The starting design is an 87-residue helical minibinder that lays its fourth helix across strands and loops of a WG repeat-containing protein from Campylobacter. The structures and binding effects described here all come from computation, not experiment.

Target sequence: MGFIDKSGNFAIEPRFDEVNHFKEERAVVRVGELWGVIDKSGKFILEPQKFDYIFDEFYGGMLNFRVNRKSGCLDIDGKVAIEPKFDDIYVFEGDATAASVDYKRVFIDKKGRILPISYYFEIED

Starting binder sequence: QSEEEVREAIEKLRNYILSKSPELGELADELANLLYEIEATVEEVELILNGIKKSKNIKRAVKRGVKLMGMFKRNNDYRRRRFGEGR

The two are predicted to dock like this:
Amino acid sequence: MGFIDKSGNFAIEPRFDEVNHFKEERAVVRVGELWGVIDKSGKFILEPQKFDYIFDEFYGGMLNFRVNRKSGCLDIDGKVAIEPKFDDIYVFEGDATAASVDYKRVFIDKKGRILPISYYFEIED
Amino acid sequence: QSEEEVREAIEKLRNYILSKSPELGELADELANLLYEIEATVEEVELILNGIKKSKNIKRAVKRGVKLMGMFKRNNDYRRRRFGEGR
């Protein structure tokens, strides 16, 4: 363990205050009140930043987060895959998941597109 | 939306499934229970029924309905633990 040394002569790596398990080659970590994502070498894929909330692991290549009380998703490269515009988003266990917007239940794909009801029933394998 | 209207819509859905595929009784019951648990509206139940009516495979459509309503139930449970009731 270490930090910027008391004499100012030695830089030390920031310690993670919370480390979740690796899943999909990524771990969600906390540094102070900020959250980031690391790879297996401990390098930040997403630099620590402020979220209202972020999930503790990826589901289907997607990491759910909230900012300004709206839900979105990051991809495994730490890029915004779904802009935070939903009231909430469930985890992706397949190509689509449950979400809500303006108090209405919707289904969305991994690009955040709202799916018509025909999608649920007419494209089944 | 009265509770009676919702109940009638859910029973209509259940009866439709059974009339087309009596062997789907357990899946039809599971779908109905999920719709009660998420407090589905009459409009939502009618959308599910119409989707099942238009499907290419009723067994797959009913299974899909169970999966999707199950996601709404799990999402509701998740939101209650995280944010409490409401939005």

Along helix 4, the binder's R64, L68, M71 and F72 cover a largely nonpolar surface that includes target Y90, A98, F107 and Y120. Farther along, binder N75 and R79 engage target D88, while binder Y78, R82 and F83 meet target Y53, F55 and R66. From helix 3, I48 and I52 reach target F121. The target's R105 forms a salt bridge with binder E44 and a hydrogen bond with the backbone of binder I38, in helix 2.

In the first trial, N75M is predicted to be beneficial. The asparagine, in helix 4, hydrogen-bonds to target D88 and rests on Y90. Methionine gives up that bond but packs against target D88, I89, Y90, A98 and A99. A flexible, nonpolar side chain probably fills this recess well enough to outweigh the lost polar contact. This design becomes the current lead.

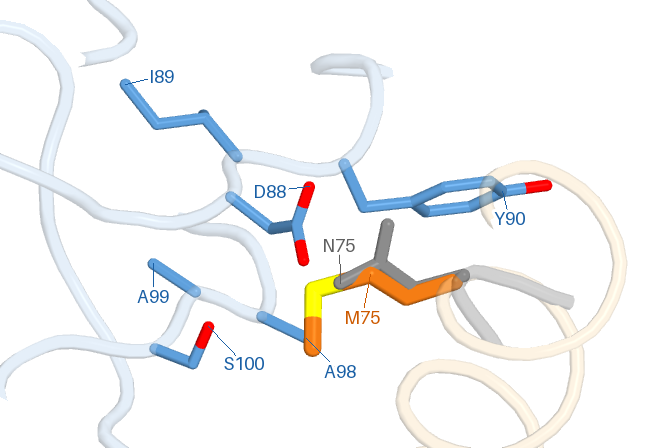
N75M beside target D88, I89, Y90, A98 and A99, with the old side chain gray, the new one orange and target residues blue. Dashes in these pictures mark polar contacts in a single prediction; some don't hold up in repeat predictions, and the text doesn't count them.

M71P is predicted to be strongly deleterious. Both residues touch target F107, but elsewhere binder R74 loses its hydrogen bond to target Y90 and binder F83 leaves target R66. Proline has no amide hydrogen to donate within a helix, so the likely cost is distortion of helix 4. The edit is dropped.

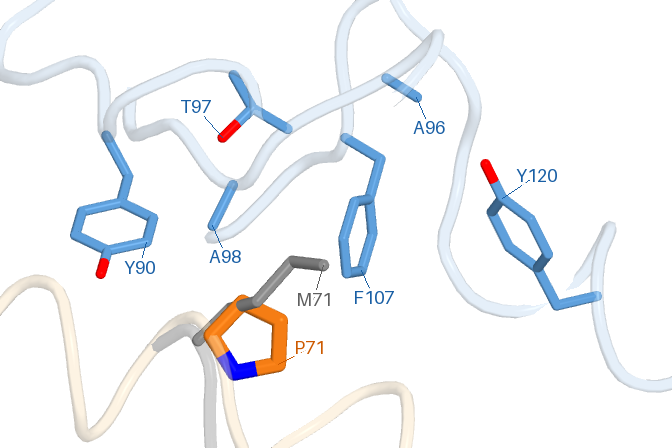
M71P with target Y90, T97, A98, F107 and Y120.

The next trial, I38W+R82W, is also predicted to be strongly deleterious. W38 keeps the backbone bond and the packing that isoleucine has with target R105. Near the end of helix 4, W82 still lies against target Y53 but lacks the arginine's hydrogen bond to it. That loss or the added bulk could be responsible, and the pair does not separate them.

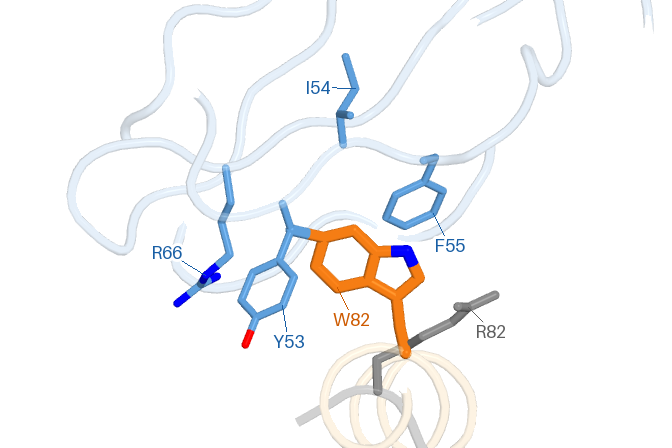
R82W near target Y53, F55 and R66.

For V66I+N76E+Y78W, all in helix 4, the prediction is beneficial. Position 66 has no steady contact before or after. N76 has none either, but E76 forms a salt bridge with target R105. Y78 in the current lead packs on target F55, whereas the broader W78 ring covers both Y53 and F55. Charge pairing and aromatic packing are both plausible contributors, and all three edits are carried forward.

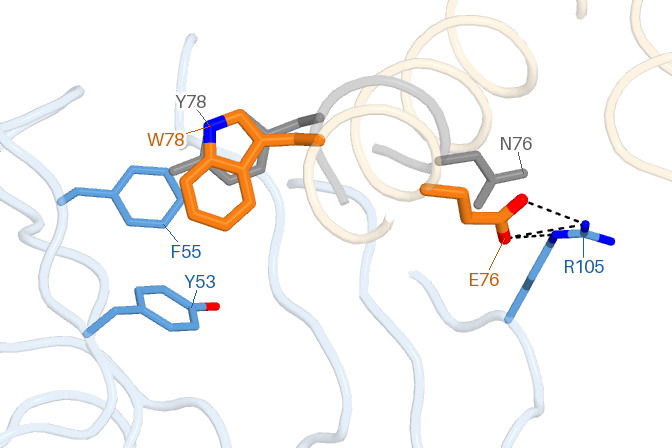
Y78W and N76E with target Y53, F55 and R105.

F83E is predicted to be neutral. The phenylalanine, at the far end of helix 4, packs against target Y53 and R66, while glutamate finds no steady partner, not even that arginine. This peripheral packing seems to contribute little. The current lead keeps F83.

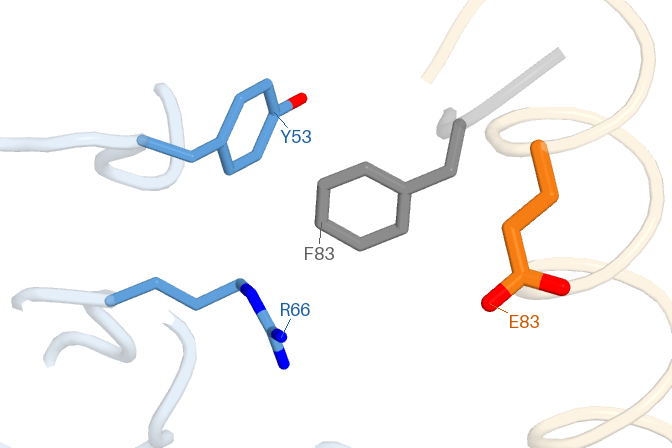
F83E near target Y53 and R66.

I38V+R60K+F72I has a strongly deleterious predicted effect. V38 retains the backbone bond to target R105 but no longer packs against it, and K60 loses the arginine's salt bridge to target D125. I72 touches target R105 and F107, giving up the phenylalanine's contacts with A98 and V106. Binder R74 also loses its bond to target Y90. With three side chains shortened at once, no single edit can take the blame.

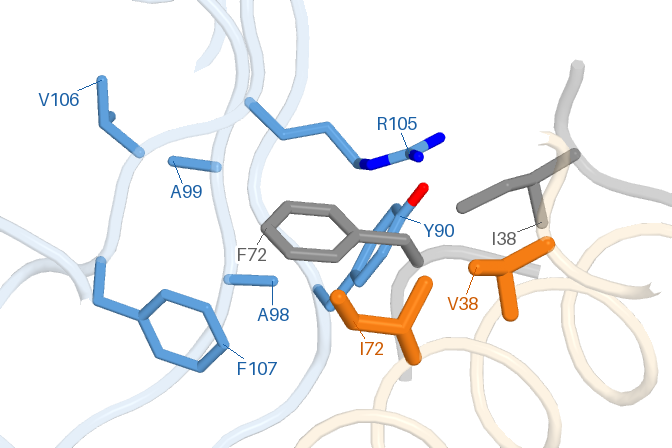
F72I and I38V with target A98, R105, V106 and F107.

K67L+E76N is predicted to be deleterious. In helix 4, K67 only grazes target Y120, and leucine makes no steady contact. Restoring N76 removes the salt bridge to target R105. This is the clearer chemical loss and suggests that the glutamate is useful, although the leucine may share the cost.

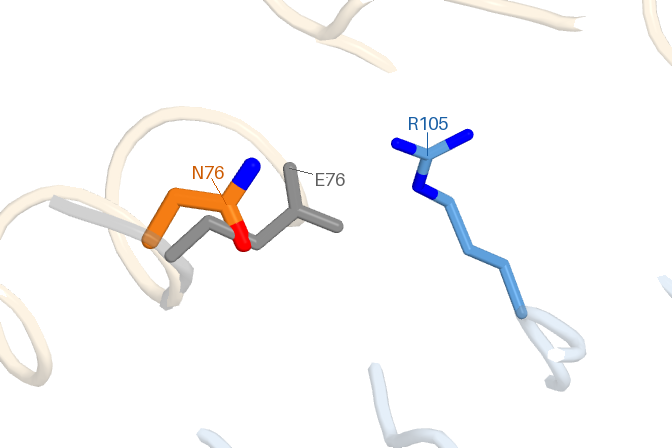
E76N beside target R105.

The prediction for I38Q+R64M+K67W is deleterious as well. Q38 holds the backbone bond to target R105 without the isoleucine's packing. M64 stays on target Y120 and F121 but cannot form the arginine's salt bridge with D125. W67 gains packing on target Y120, while binder R74 loses its bond to target Y90. The added aromatic contact apparently does not make up for the combined losses.

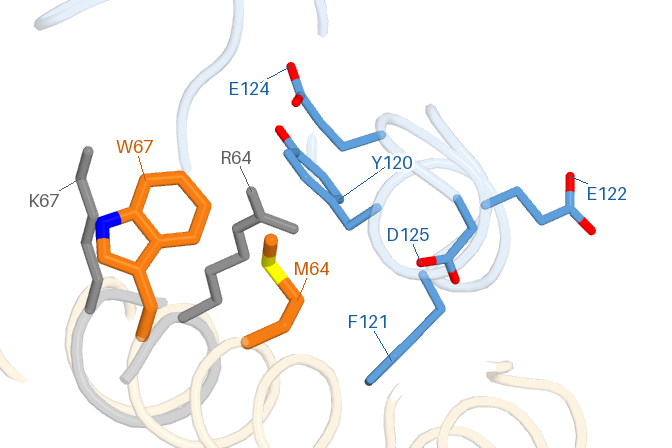
R64M and K67W near target Y120, F121 and D125.

I38E+M69Y+E76R is predicted to be strongly deleterious. E38 replaces packing on target R105 with a salt bridge, and Y69 in helix 4 reaches the same arginine, which the methionine does not steadily contact. R76, however, loses the existing bridge and places a positive charge nearby. Like-charge repulsion or crowding may explain why the new contacts do not help.

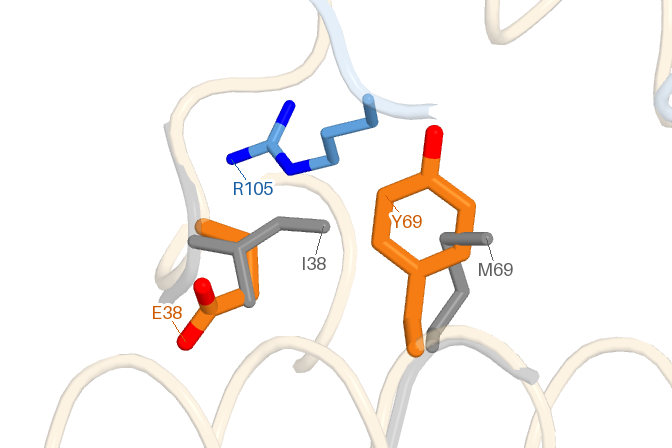
I38E and M69Y around target R105.

Taken alone, R64E is predicted to be neutral. The arginine packs on target Y120 and F121 and pairs with D125, whereas glutamate merely brushes the two rings. Binder R60 loses its bridge to target D125 too. Tolerance of this charge reversal suggests that pairing with the target's last residue is worth little. R64 stays in the current lead.

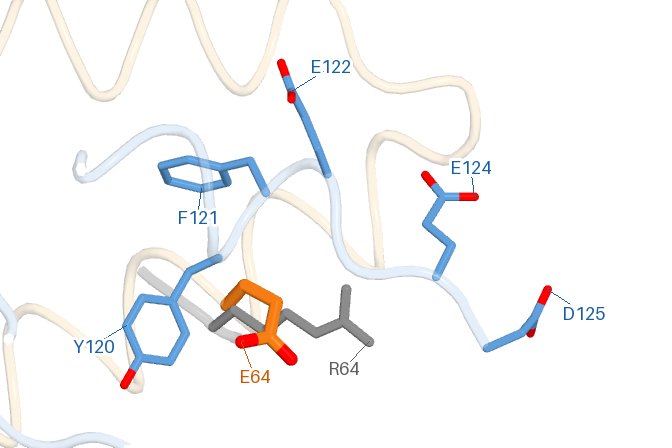
R64E near target Y120, F121 and D125.

A40L, in the loop between helices 2 and 3, is predicted to be deleterious. Alanine and leucine each make only a glancing contact with target R105, but binder I38 stops packing against that arginine. The larger side chain may disturb the local fit while adding no useful surface.

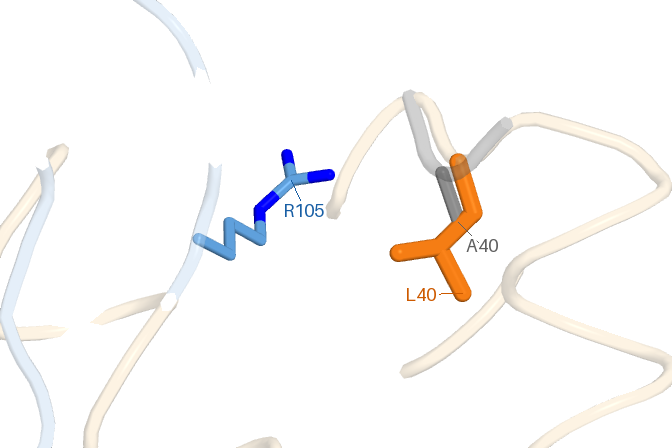
A40L beside target R105.

For E39H+F72R, the predicted effect is neutral. H39, in the same loop, loses the glutamate's faint contact with target R105. R72 packs on target Y90 instead of A98, R105 and V106, and the binder shifts. Binder I38 and E44 lose their bonds to target R105, E44 hydrogen-bonds to target Y90, and binder L47 settles on target R105 and F107. The rearrangement seems to compensate, so this says little about arginine in the original pose. Neither edit is kept.

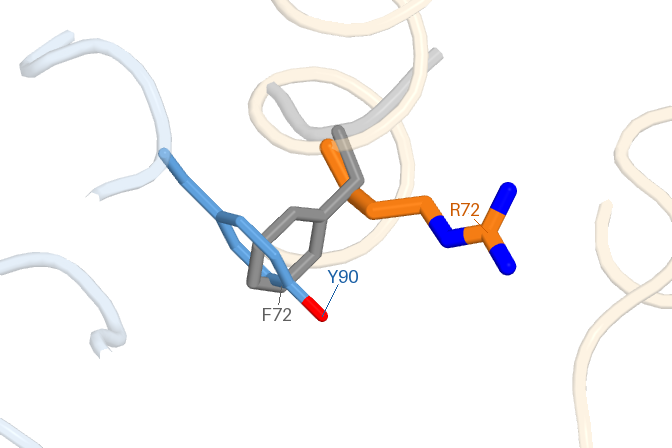
F72R with target Y90, the old binder laid onto the new pose.

M75N+E76M+R82I is predicted to be deleterious. N75 recovers its hydrogen bond to target D88 but gives up packing on I89, A98 and A99. M76 cannot pair with target R105, while I82, like the arginine, rests on target Y53. The result fits the earlier preference for methionine at 75, though the other edits may contribute.

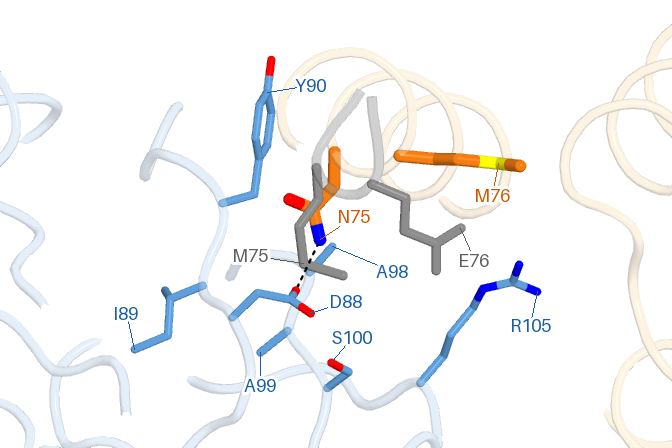
M75N and E76M with target D88, I89, Y90, A98, A99 and R105.

The single edit M75D is predicted to be strongly deleterious. Aspartate keeps none of the methionine's contacts, and the pose shifts. A short, charged side chain is costly to bury and here would lie near target D88, another acid, which probably explains why it leaves the recess.

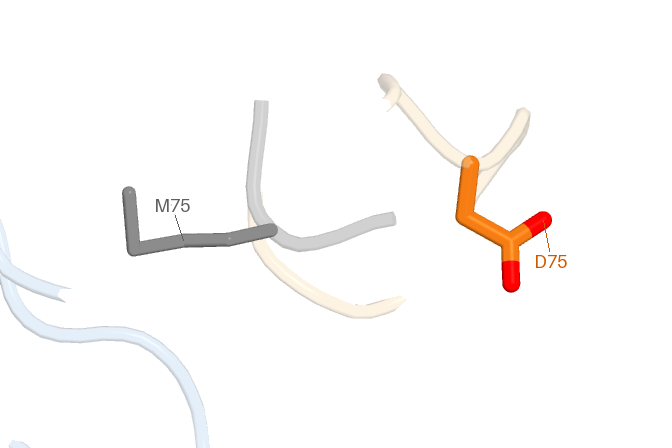
M75D, with the old binder laid onto the new pose and no target residue close enough to be drawn.

F72I+M75Y likewise yields a strongly deleterious prediction. I72 touches target Y90, A98 and R105 but loses V106. Y75 hydrogen-bonds to target D88 and packs on F55 and Y90, abandoning I89, A98 and A99 as the binder shifts. The rigid ring may fit the recess poorly, but F72I also appears in an earlier strongly deleterious combination and could be responsible.

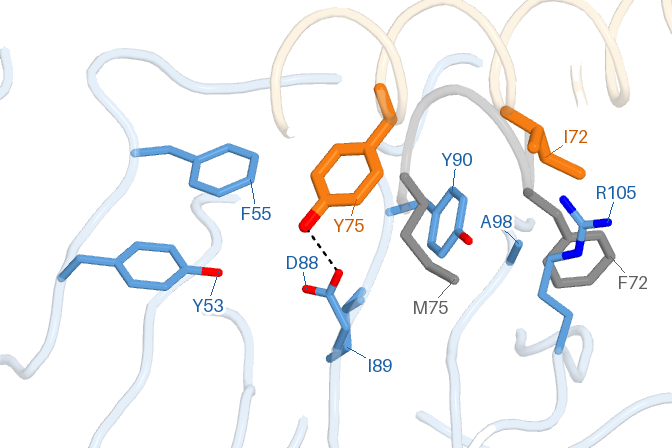
M75Y and F72I with target F55, D88, Y90, A98 and R105.

I38L is predicted to be neutral. Leucine preserves both the backbone bond and the packing with target R105, as might be expected of a nonpolar residue of the same size. Binder R60 loses its bridge to target D125 at no evident cost. The current lead retains isoleucine.

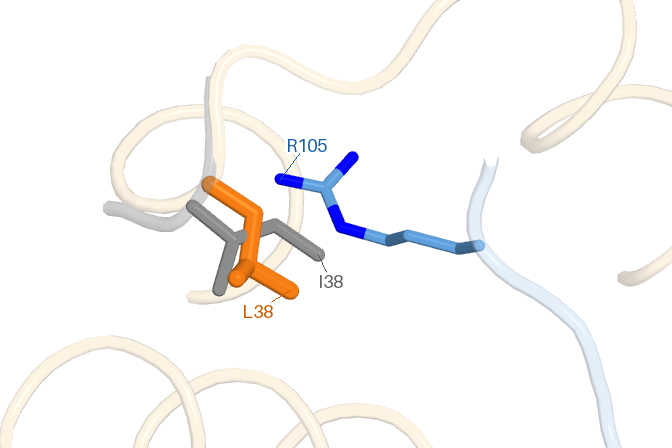
I38L beside target R105.

G51L+R64W is predicted to be beneficial. In helix 3, G51 scarcely reaches target F121, whereas leucine packs on I117, S118 and F121. W64 stays against target Y120 and F121, and the bridges from binder positions 60 and 64 to target D125 disappear. Binder K54 and K56 gain backbone-to-backbone hydrogen bonds with target E124 and E122, respectively. Together, the larger nonpolar side chains appear to secure the target's C-terminal stretch. Both enter the current lead.

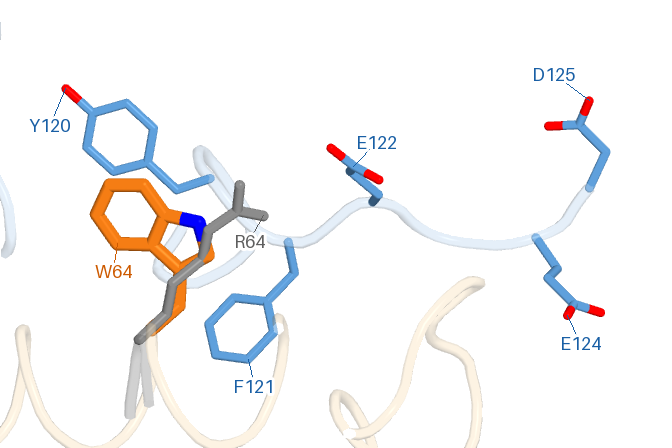
R64W with target Y120, F121, E122, E124 and D125.

Tried on this new background, I38L is predicted to be deleterious. Its contacts with target R105 again match those of isoleucine. Farther away, binder L51 leaves target I117, and binder K54 loses its packing on target I123 and its backbone bond to E124. The local contacts do not explain these losses, but the contrast shows that an edit's predicted effect can depend on the rest of the design. I38 stays.

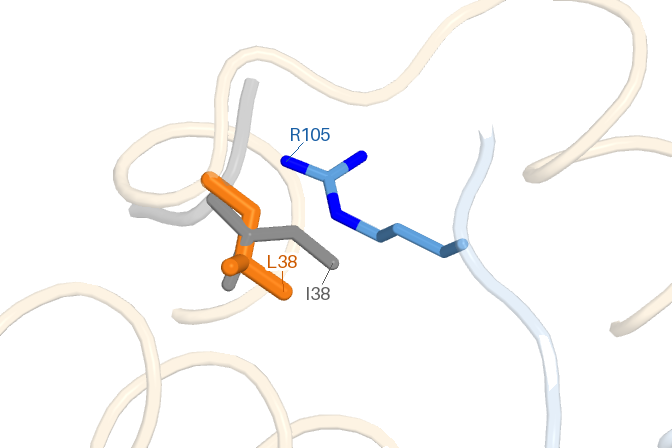
I38L against target R105.

The best design overall carries G51L+R64W+V66I+N75M+N76E+Y78W. It is predicted to bind far better than the starting design, and its interface is modelled with confidence.

Final binder sequence: QSEEEVREAIEKLRNYILSKSPELGELADELANLLYEIEATVEEVELILNLIKKSKNIKRAVKWGIKLMGMFKRMEDWRRRRFGEGR

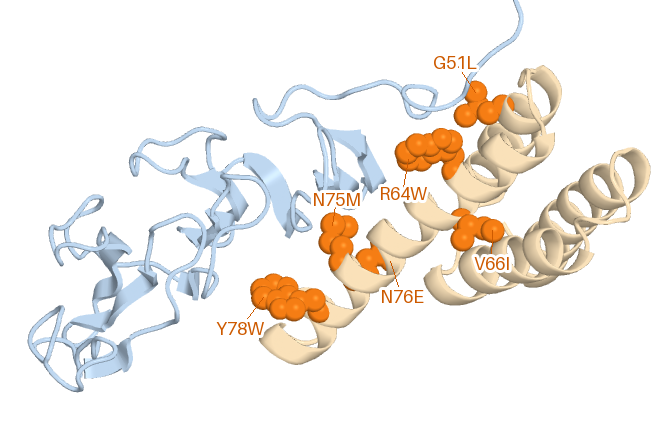
The final complex, with the target pale blue, the binder pale orange and the side chains that differ from the start shown as orange spheres.

The predictions favor an intact helix 4 with nonpolar side chains at the center of the interface. The clearest preference is for methionine at binder position 75, filling the recess formed by target D88, I89, Y90, A98 and A99. Beside it, binder L68, M71 and F72 supply further packing, and binder R74 hydrogen-bonds to target Y90. Large nonpolar residues are favored at the two flanks, with binder L51 and W64 around target F121 and binder W78 over target Y53 and F55, although these gains all come in combinations.

Around target R105, the predictions favor acidic partners at binder positions 44 and 76, isoleucine at 38 and a small residue at 40. Salt bridges to target D125 and packing by binder F83 appear dispensable. The clearest things to avoid are proline at 71 and aspartate at 75, followed by leucine at 40. Isoleucine at 72, tyrosine at 75 and arginine at 76 also warrant caution, since each appears only in combinations predicted to be strongly deleterious.